Q: Which surface of the target, an N-acetyltransferase from Veillonella sp., does this nanobody cover?

Target: MLDLIITVHDEANVGEIHAYTQDNVLAGRITYVKNDAHHITIEHTYVEEAFNGQGVGGQLVKAAIEYCEANNIKITPVCPYVVHYFEKHADEVASVLYK

Starting nanobody: QVQLVESGGGSVQAGGSLRLSCAASGYTDSIKAYAWFRQAPGKGDERVAVITRQFSLTNYADSVKGRFTISQDNAKNTVYLQMNSLKPEDTALYYCASLPGLSRSGDYDNWGQGTQVTVSS

This is the structural model for those sequences.
């Protein structure tokens, strides 16, 4: 498992979650729009080609879930990667899935 | 059961700094996130800062962004709040809270007794 540093870059209407290696190389990111204070839509997941197959996407989604749980935010997944993740991990994401 | 004990409060002039600490004990492996809250006289509770345990993801109230920094040392089960450029309106009882691993969706259910911060002009 790649040891990543995850950061959140939250703005007024949009935000991103970034994953960096310990050497500060960007490995991937999630982008989202803020529907309101308690609801985001995750639109895109990007994993840099050099880091494919090393669990970056999964760590980004887990970080998003952790962040949203801690801040009472629900998620609408639109990004196909995150849609698939939510379908395969229904129990894990139940606390944050927007209904 | 998790117990939380705050320290580091006190009196300071406007423009000054304080560093709060919150020590967690008990079933600390169950903690998913920490938060600092404050309650000013005559006002409701305000969540000031959040840090998630696994990824150290932070969130701040607009009233403190750029002045306050939350951090954690998970080896010591301790969370900190560095408060810089303090203003009289930051005067409040500051207390920490923890989010359990089997969360009832955003409910911080353990908190300490608090530590008083007083900022004079």
């Amino acid at each position: 498992m790649l040891d990543l540093i995850i950061t959140v870059h939250d703005e007024a209407n949009v935000g991103e979650i970034h994953a960096y290696t310990q050497d500060n190389v960007l490995a991937g990111r999630i982008t989202y729009v803020k529907n309101d204070a308690h609801h985001i839509t995750i639109e895109h997941t990007y994993v840099e080609e050099a880091f494919n197959g090393q669990g970056v996407g999964g760590q980004l989604v887990k970080a998003a879930i952790e962040y949203c749980e801690a801040n009472n935010i629900k998620i609408t997944p639109v990004c196909p990667y995150v849609v698939h993740y939510f379908e395969k991990h229904a129990d894990e994401v139940a606390s944050v899935l927007y209904k | 059961q998790v117990q939380l004990v705050e320290s580091g409060g006190g009196s300071v002039q406007a423009g000054g700094s304080l560093r709060l600490s919150c020590a967690a004990s008990g079933y600390t492996d169950s903690i998913k996130a920490y938060a600092w809250f404050r309650q000013a006289p005559g006002k409701g509770d305000e969540r000031v800062a959040v840090i998630t345990r696994q990824f150290s993801l932070t969130n701040y109230a607009d009233s403190v962004k750029g002045r306050f920094t939350i951090s954690q040392d998970n080896a010591k089960n301790t969370v900190y709040l560095q408060m810089n450029s303090l203003k009289p309106e930051d005067t409040a009882l500051y207390y920490c809270a923890s989010l359990p691993g089997l969360s009832r969706s955003g409910d911080y259910d353990n908190w300490g007794q608090g530590t008083q911060v007083t900022v004079s002009s």

A: Mainly one helix, carrying the target's K62, A63, E66, Y67, E69, A70 and N71, plus I6 and V8 on a nearby strand. Numbering is sequential along each chain, not by an antibody scheme. All structures and binding outcomes here are computed predictions, not measurements.

Q: In the binder's CDR1, K32 forms a salt bridge with the target's E69. Evaluate K32->R: better binder, worse, or equivalent?

A: Better, by prediction, so this becomes the parent sequence. R32 bridges both E66 and E69, probably because its broad guanidinium group can span two carboxylates.

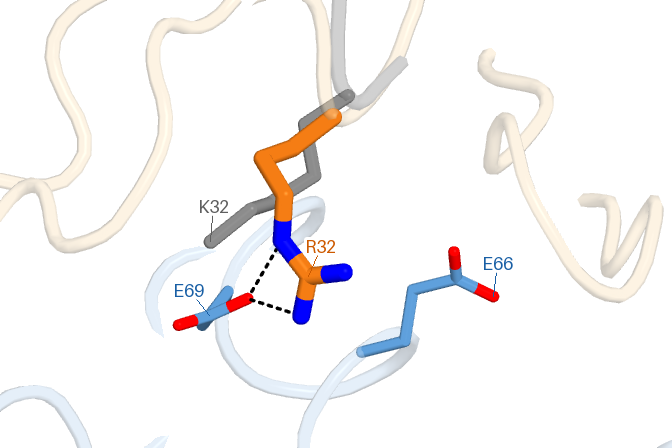
K32->R beside target E66 and E69, with the old side chain gray, the new one orange and target residues blue. Only one of the repeated predictions is pictured each time, with dashes for its possible hydrogen bonds; the text goes by what most predictions agree on, which may be fewer bonds.

Q: Binder R53 in CDR2 grazes E66, and Y108 in CDR3 hydrogen-bonds to A70's backbone. Would you expect R53->N with Y108->M to destabilise the complex?

A: Yes, the predicted loss is large, and the parent stays. N53 still grazes E66, but M108 has no lasting contact and binder A33 leaves A70. The missing hydroxyl may matter, though both mutations are suspects.

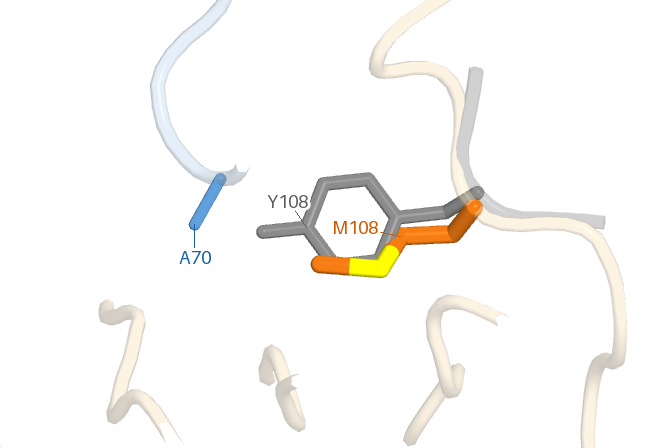
Y108->M near target A70.

Q: In CDR2, Q54's backbone bonds to E66, while N59 hydrogen-bonds to Y67 and rests against N71. In which direction do Q54->Y and N59->S push binding?

A: Upward, in the prediction, and both carry forward. Y54 keeps the backbone bond, while S59 leans on Y67 and hydrogen-bonds to N71. Smaller serine may fit better, but neither mutation is isolated.

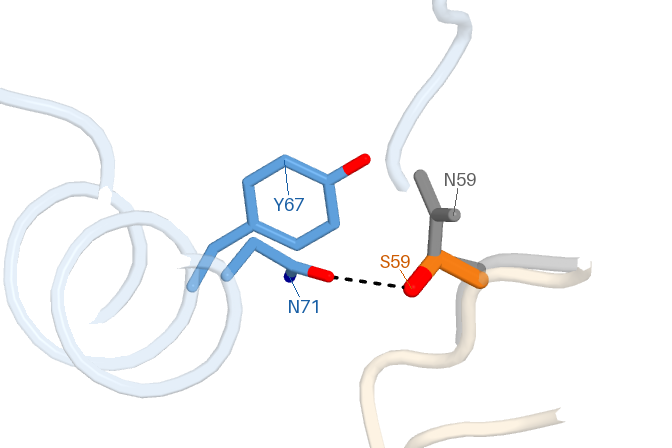
N59->S with target Y67 and N71.

Q: Binder R53 skims E66, and F55 nestles against I6, K62, A63 and E66. After R53->Q and F55->M, is binding more or less avid?

A: Less avid, the model suggests, so the parent stands. Q53 still skims E66, while M55 loses I6. A ring may fill this site better, although removing arginine's charge could contribute.

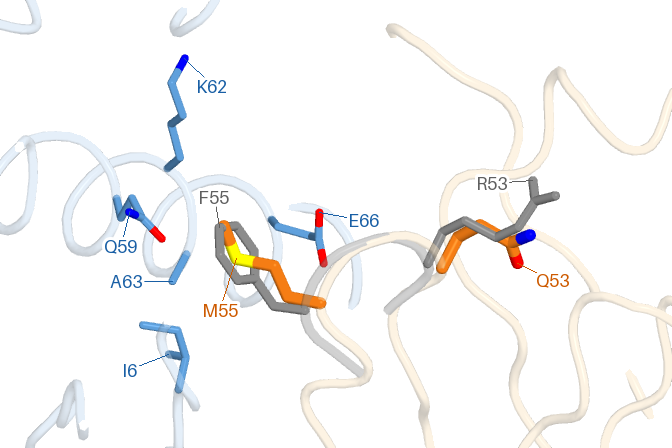
F55->M and R53->Q with target I6, Q59, K62, A63 and E66.

Q: Near F55, binder L57 covers I6, V8, A63 and Y67. Evaluate F55->Y with L57->I.

A: A better predicted binder, and the new parent sequence. Both retain their partners, and Y55 adds a hydrogen bond to the target's Q59, though binder V50 eases off A70. The new hydroxyl plausibly helps, but isoleucine's shape may too.

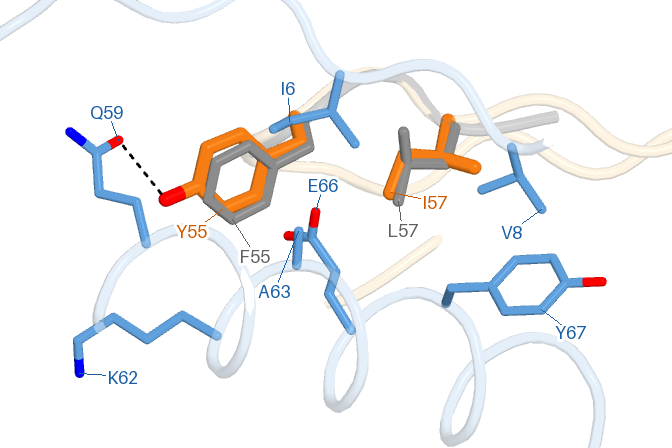
F55->Y and L57->I with target I6, V8, Q59, K62, A63, E66 and Y67.

Q: Binder T52 lies against E66 and hydrogen-bonds to it, and L102's backbone bonds to E69. Would T52->H with L102->H destabilise the complex?

A: Yes, severely by prediction, so neither is kept. No reliable binding arrangement emerges, leaving no contacts to interpret. Histidine may be too bulky for threonine's place against the helix.

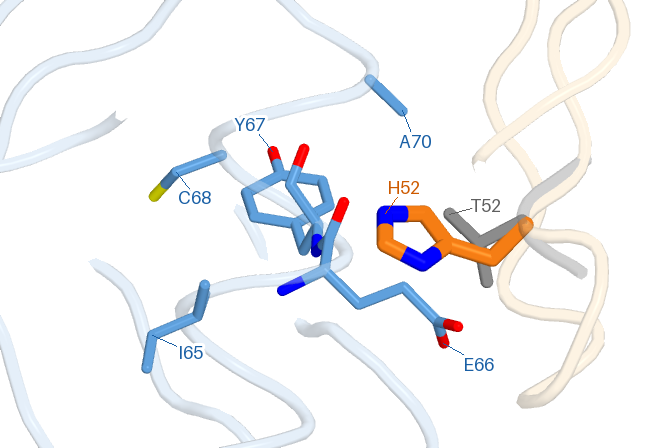
T52->H, overlaid on the earlier design's pose, with target residues I65 to C68 and A70.

Q: In the parent, binder R32 now pairs only with E69, and T52 holds E66. Which way do R32->Y and T52->F push binding?

A: Steeply downward, in the model, and the parent remains. Again, the binder finds no convincing placement. Crowding at 52 would fit both designs, but this one also removes a salt bridge.

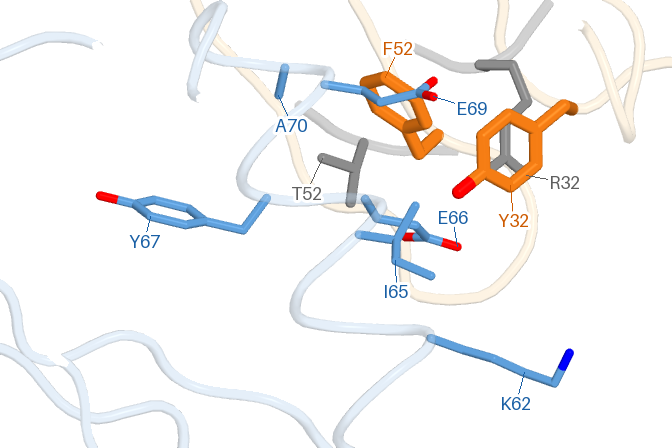
T52->F and R32->Y near target K62, E66, Y67, E69 and A70.

Q: Binder V50 brushes A70 and N71, and S103 brushes E69 and S95. After V50->S and S103->H, is binding more or less avid?

A: Less, it is predicted, and both are dropped. S50 stays marginal, and H103 skims D91 and S95. Binder L102 gains E92, but R104 loses its backbone bond to K74, suggesting an unhelpful shift in CDR3.

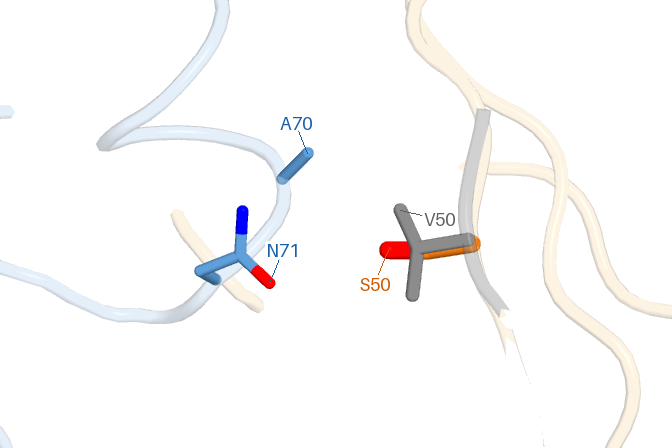
V50->S beside target A70 and N71.

Q: Binder Y55 contacts I6, K62, A63 and E66 and hydrogen-bonds to Q59. Evaluate Y55->H.

A: A worse predicted binder, so tyrosine stays. H55 gains a hydrogen bond to E66 but loses K62 and Q59. The smaller, more polar ring probably covers too little of this site.

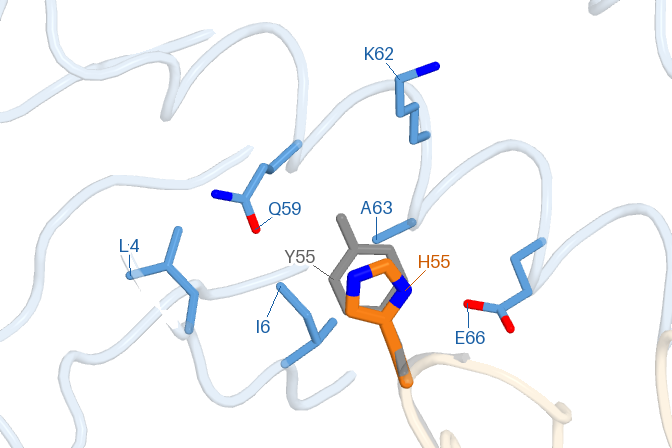
Y55->H with target I6, Q59, K62, A63 and E66.

Q: Binder Y54 bonds to E66 through its backbone. Would you expect Y54->F to destabilise the complex?

A: No, predicted stability is about the same, and the parent is retained. F54 keeps that bond, so the hydroxyl seems dispensable. Binder R104 also nears the like-charged K99, without evident cost.

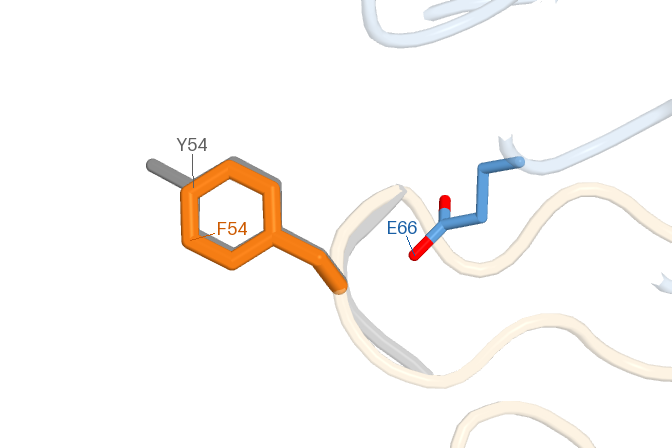
Y54->F beside target E66.

Q: Binder S103 has only glancing contacts. R104 lies along K74 despite their like charges, bonds to it through backbone, and hydrogen-bonds to the backbones of A94 and L97. Where do S103->F and R104->T push binding?

A: Downward, by prediction, leaving the parent in place. Neither new residue keeps a stable contact. Threonine probably cannot replace arginine's reach, though F103 may also disturb the loop.

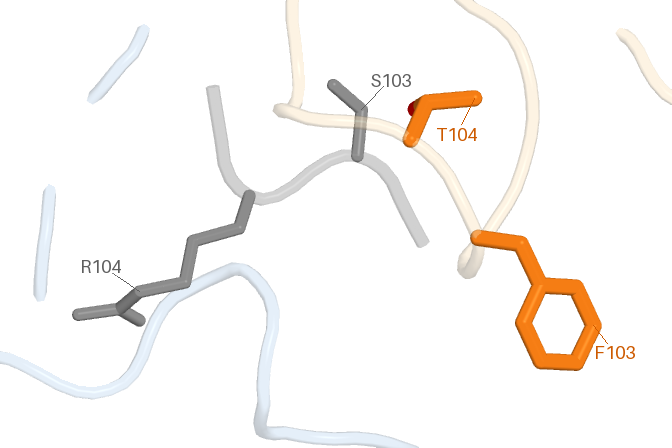
R104->T and S103->F, with the old binder overlaid on the new pose and no target residue near enough to draw.

Q: Binder Y54 makes its backbone bond to E66, and I57 covers I6, V8, A63 and Y67. After Y54->R and I57->V, is binding more or less avid?

A: Far less avid, as modelled, so neither carries forward. R54 keeps its bond, but V57 loses A63. Hydrogen bonds from binder R47 to A70, Y55 to Q59 and R104 to K74 also vanish. Valine may underfill the patch, though R54 could share responsibility.

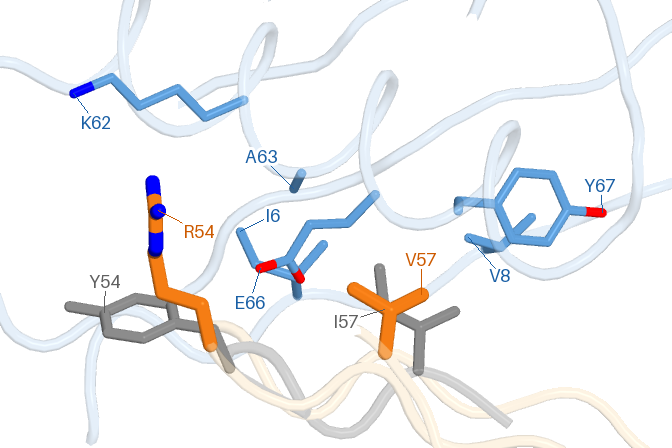
I57->V and Y54->R with target I6, V8, K62, A63, E66 and Y67.

Q: Binder R32 pairs with E69, and I57 sits on that largely nonpolar patch. Evaluate R32->K with I57->R.

A: A far worse predicted binder, and the parent holds. No trustworthy complex emerges. The starting design accommodates K32, so burying a charge at 57 is the likelier problem.

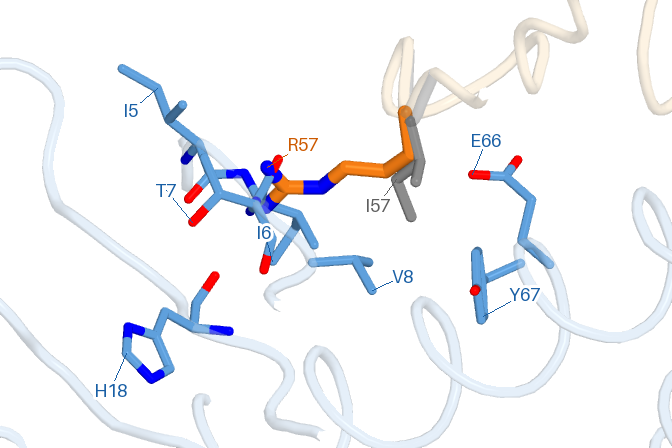
I57->R, overlaid on the earlier design's pose, near target I6, V8, E66 and Y67.

Q: Binder V50 lightly touches A70 and N71, as S103 does E69 and S95. Would V50->L with S103->N destabilise the complex?

A: Yes, greatly, the prediction says, so both are discarded. N103 stays peripheral, while binder L50 and L99 press on A70. However, A33 and R47 lose A70, and R32 loses its salt bridge. Leucine's bulk may displace the helix.

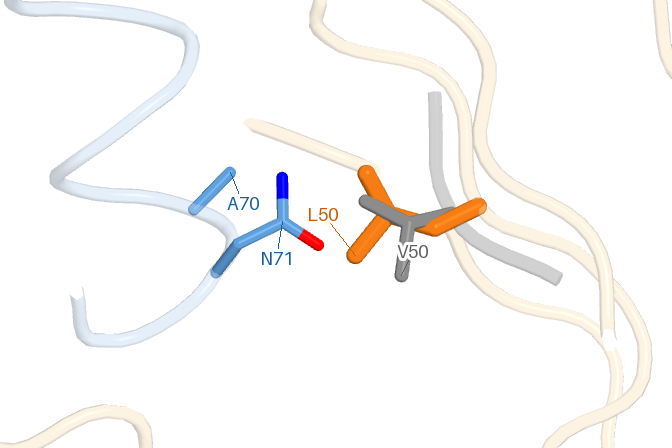
V50->L beside target A70 and N71.

Q: The target's E69 receives a salt bridge from R32 and a backbone bond from L102. In which direction do R32->P and L102->I push binding?

A: Predicted binding falls, and the parent stays. P32 merely grazes E66 and E69, and I102 has no persistent contact. Losing both holds on E69 is the probable cause.

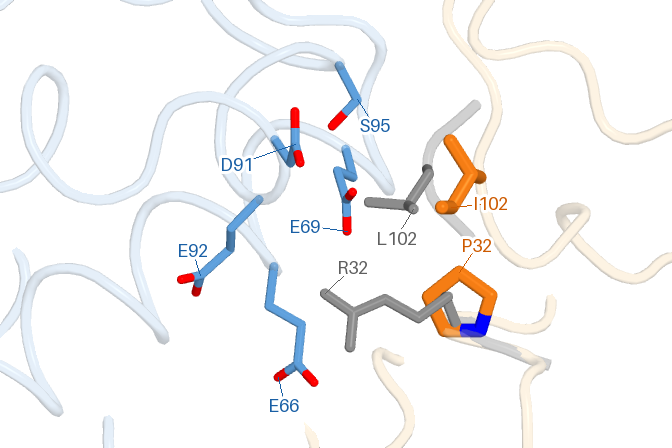
L102->I and R32->P with target E66, E69, D91, E92 and S95.

Q: Binder R32 pairs with E69, and R104 engages K74, A94 and L97. After R32->M and R104->M, is binding more or less avid?

A: Less avid in the model, so both arginines remain. M32 lies against E66, E69 and A70, and M104 against A94 and S95. Nonpolar contact apparently cannot replace the combined salt bridge and hydrogen bonds.

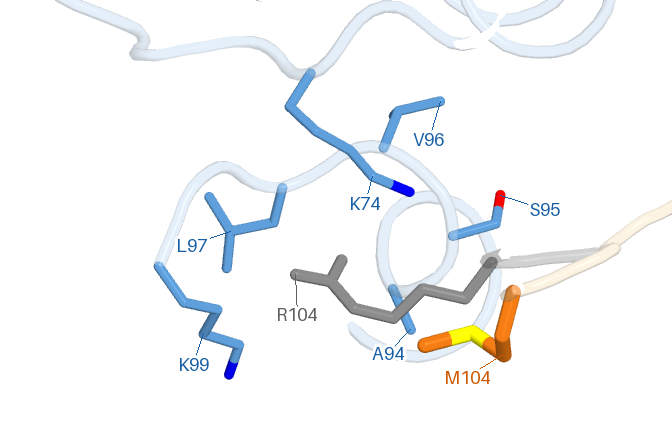
R104->M with target K74, A94, S95, L97 and K99.

Q: Which design is best overall?

A: The one carrying K32->R, Q54->Y, F55->Y, L57->I and N59->S, predicted to bind far better than the start.

Final nanobody: QVQLVESGGGSVQAGGSLRLSCAASGYTDSIRAYAWFRQAPGKGDERVAVITRYYSITSYADSVKGRFTISQDNAKNTVYLQMNSLKPEDTALYYCASLPGLSRSGDYDNWGQGTQVTVSS

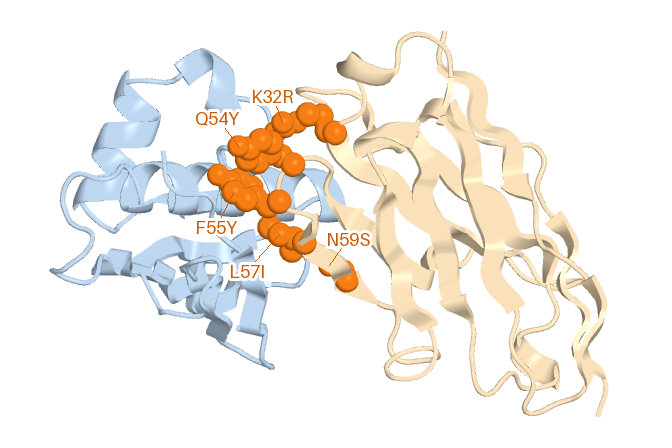
The final complex, with the target pale blue, the binder pale orange and side chains that differ from the start as orange spheres.

Q: What does this target want from a binder?

A: The predictions favor a close-fitting CDR2: tyrosine at 55 reaching the target's Q59, isoleucine or leucine at 57 over I6, V8, A63 and Y67, and small polar residues at 52 and 59 for E66 and N71. Position 54 bonds through its backbone and accepts either tyrosine or phenylalanine. Around this core, they favor arginine at 32 facing E69, arginine at 104 reaching the target's backbone, and keeping R47 and Y108 bonded to A70.

They disfavor histidine at 55 and, judging from paired mutations, extra bulk at 50 or 52, a shorter or charged residue at 57, and removing the arginines at 32, 53 or 104.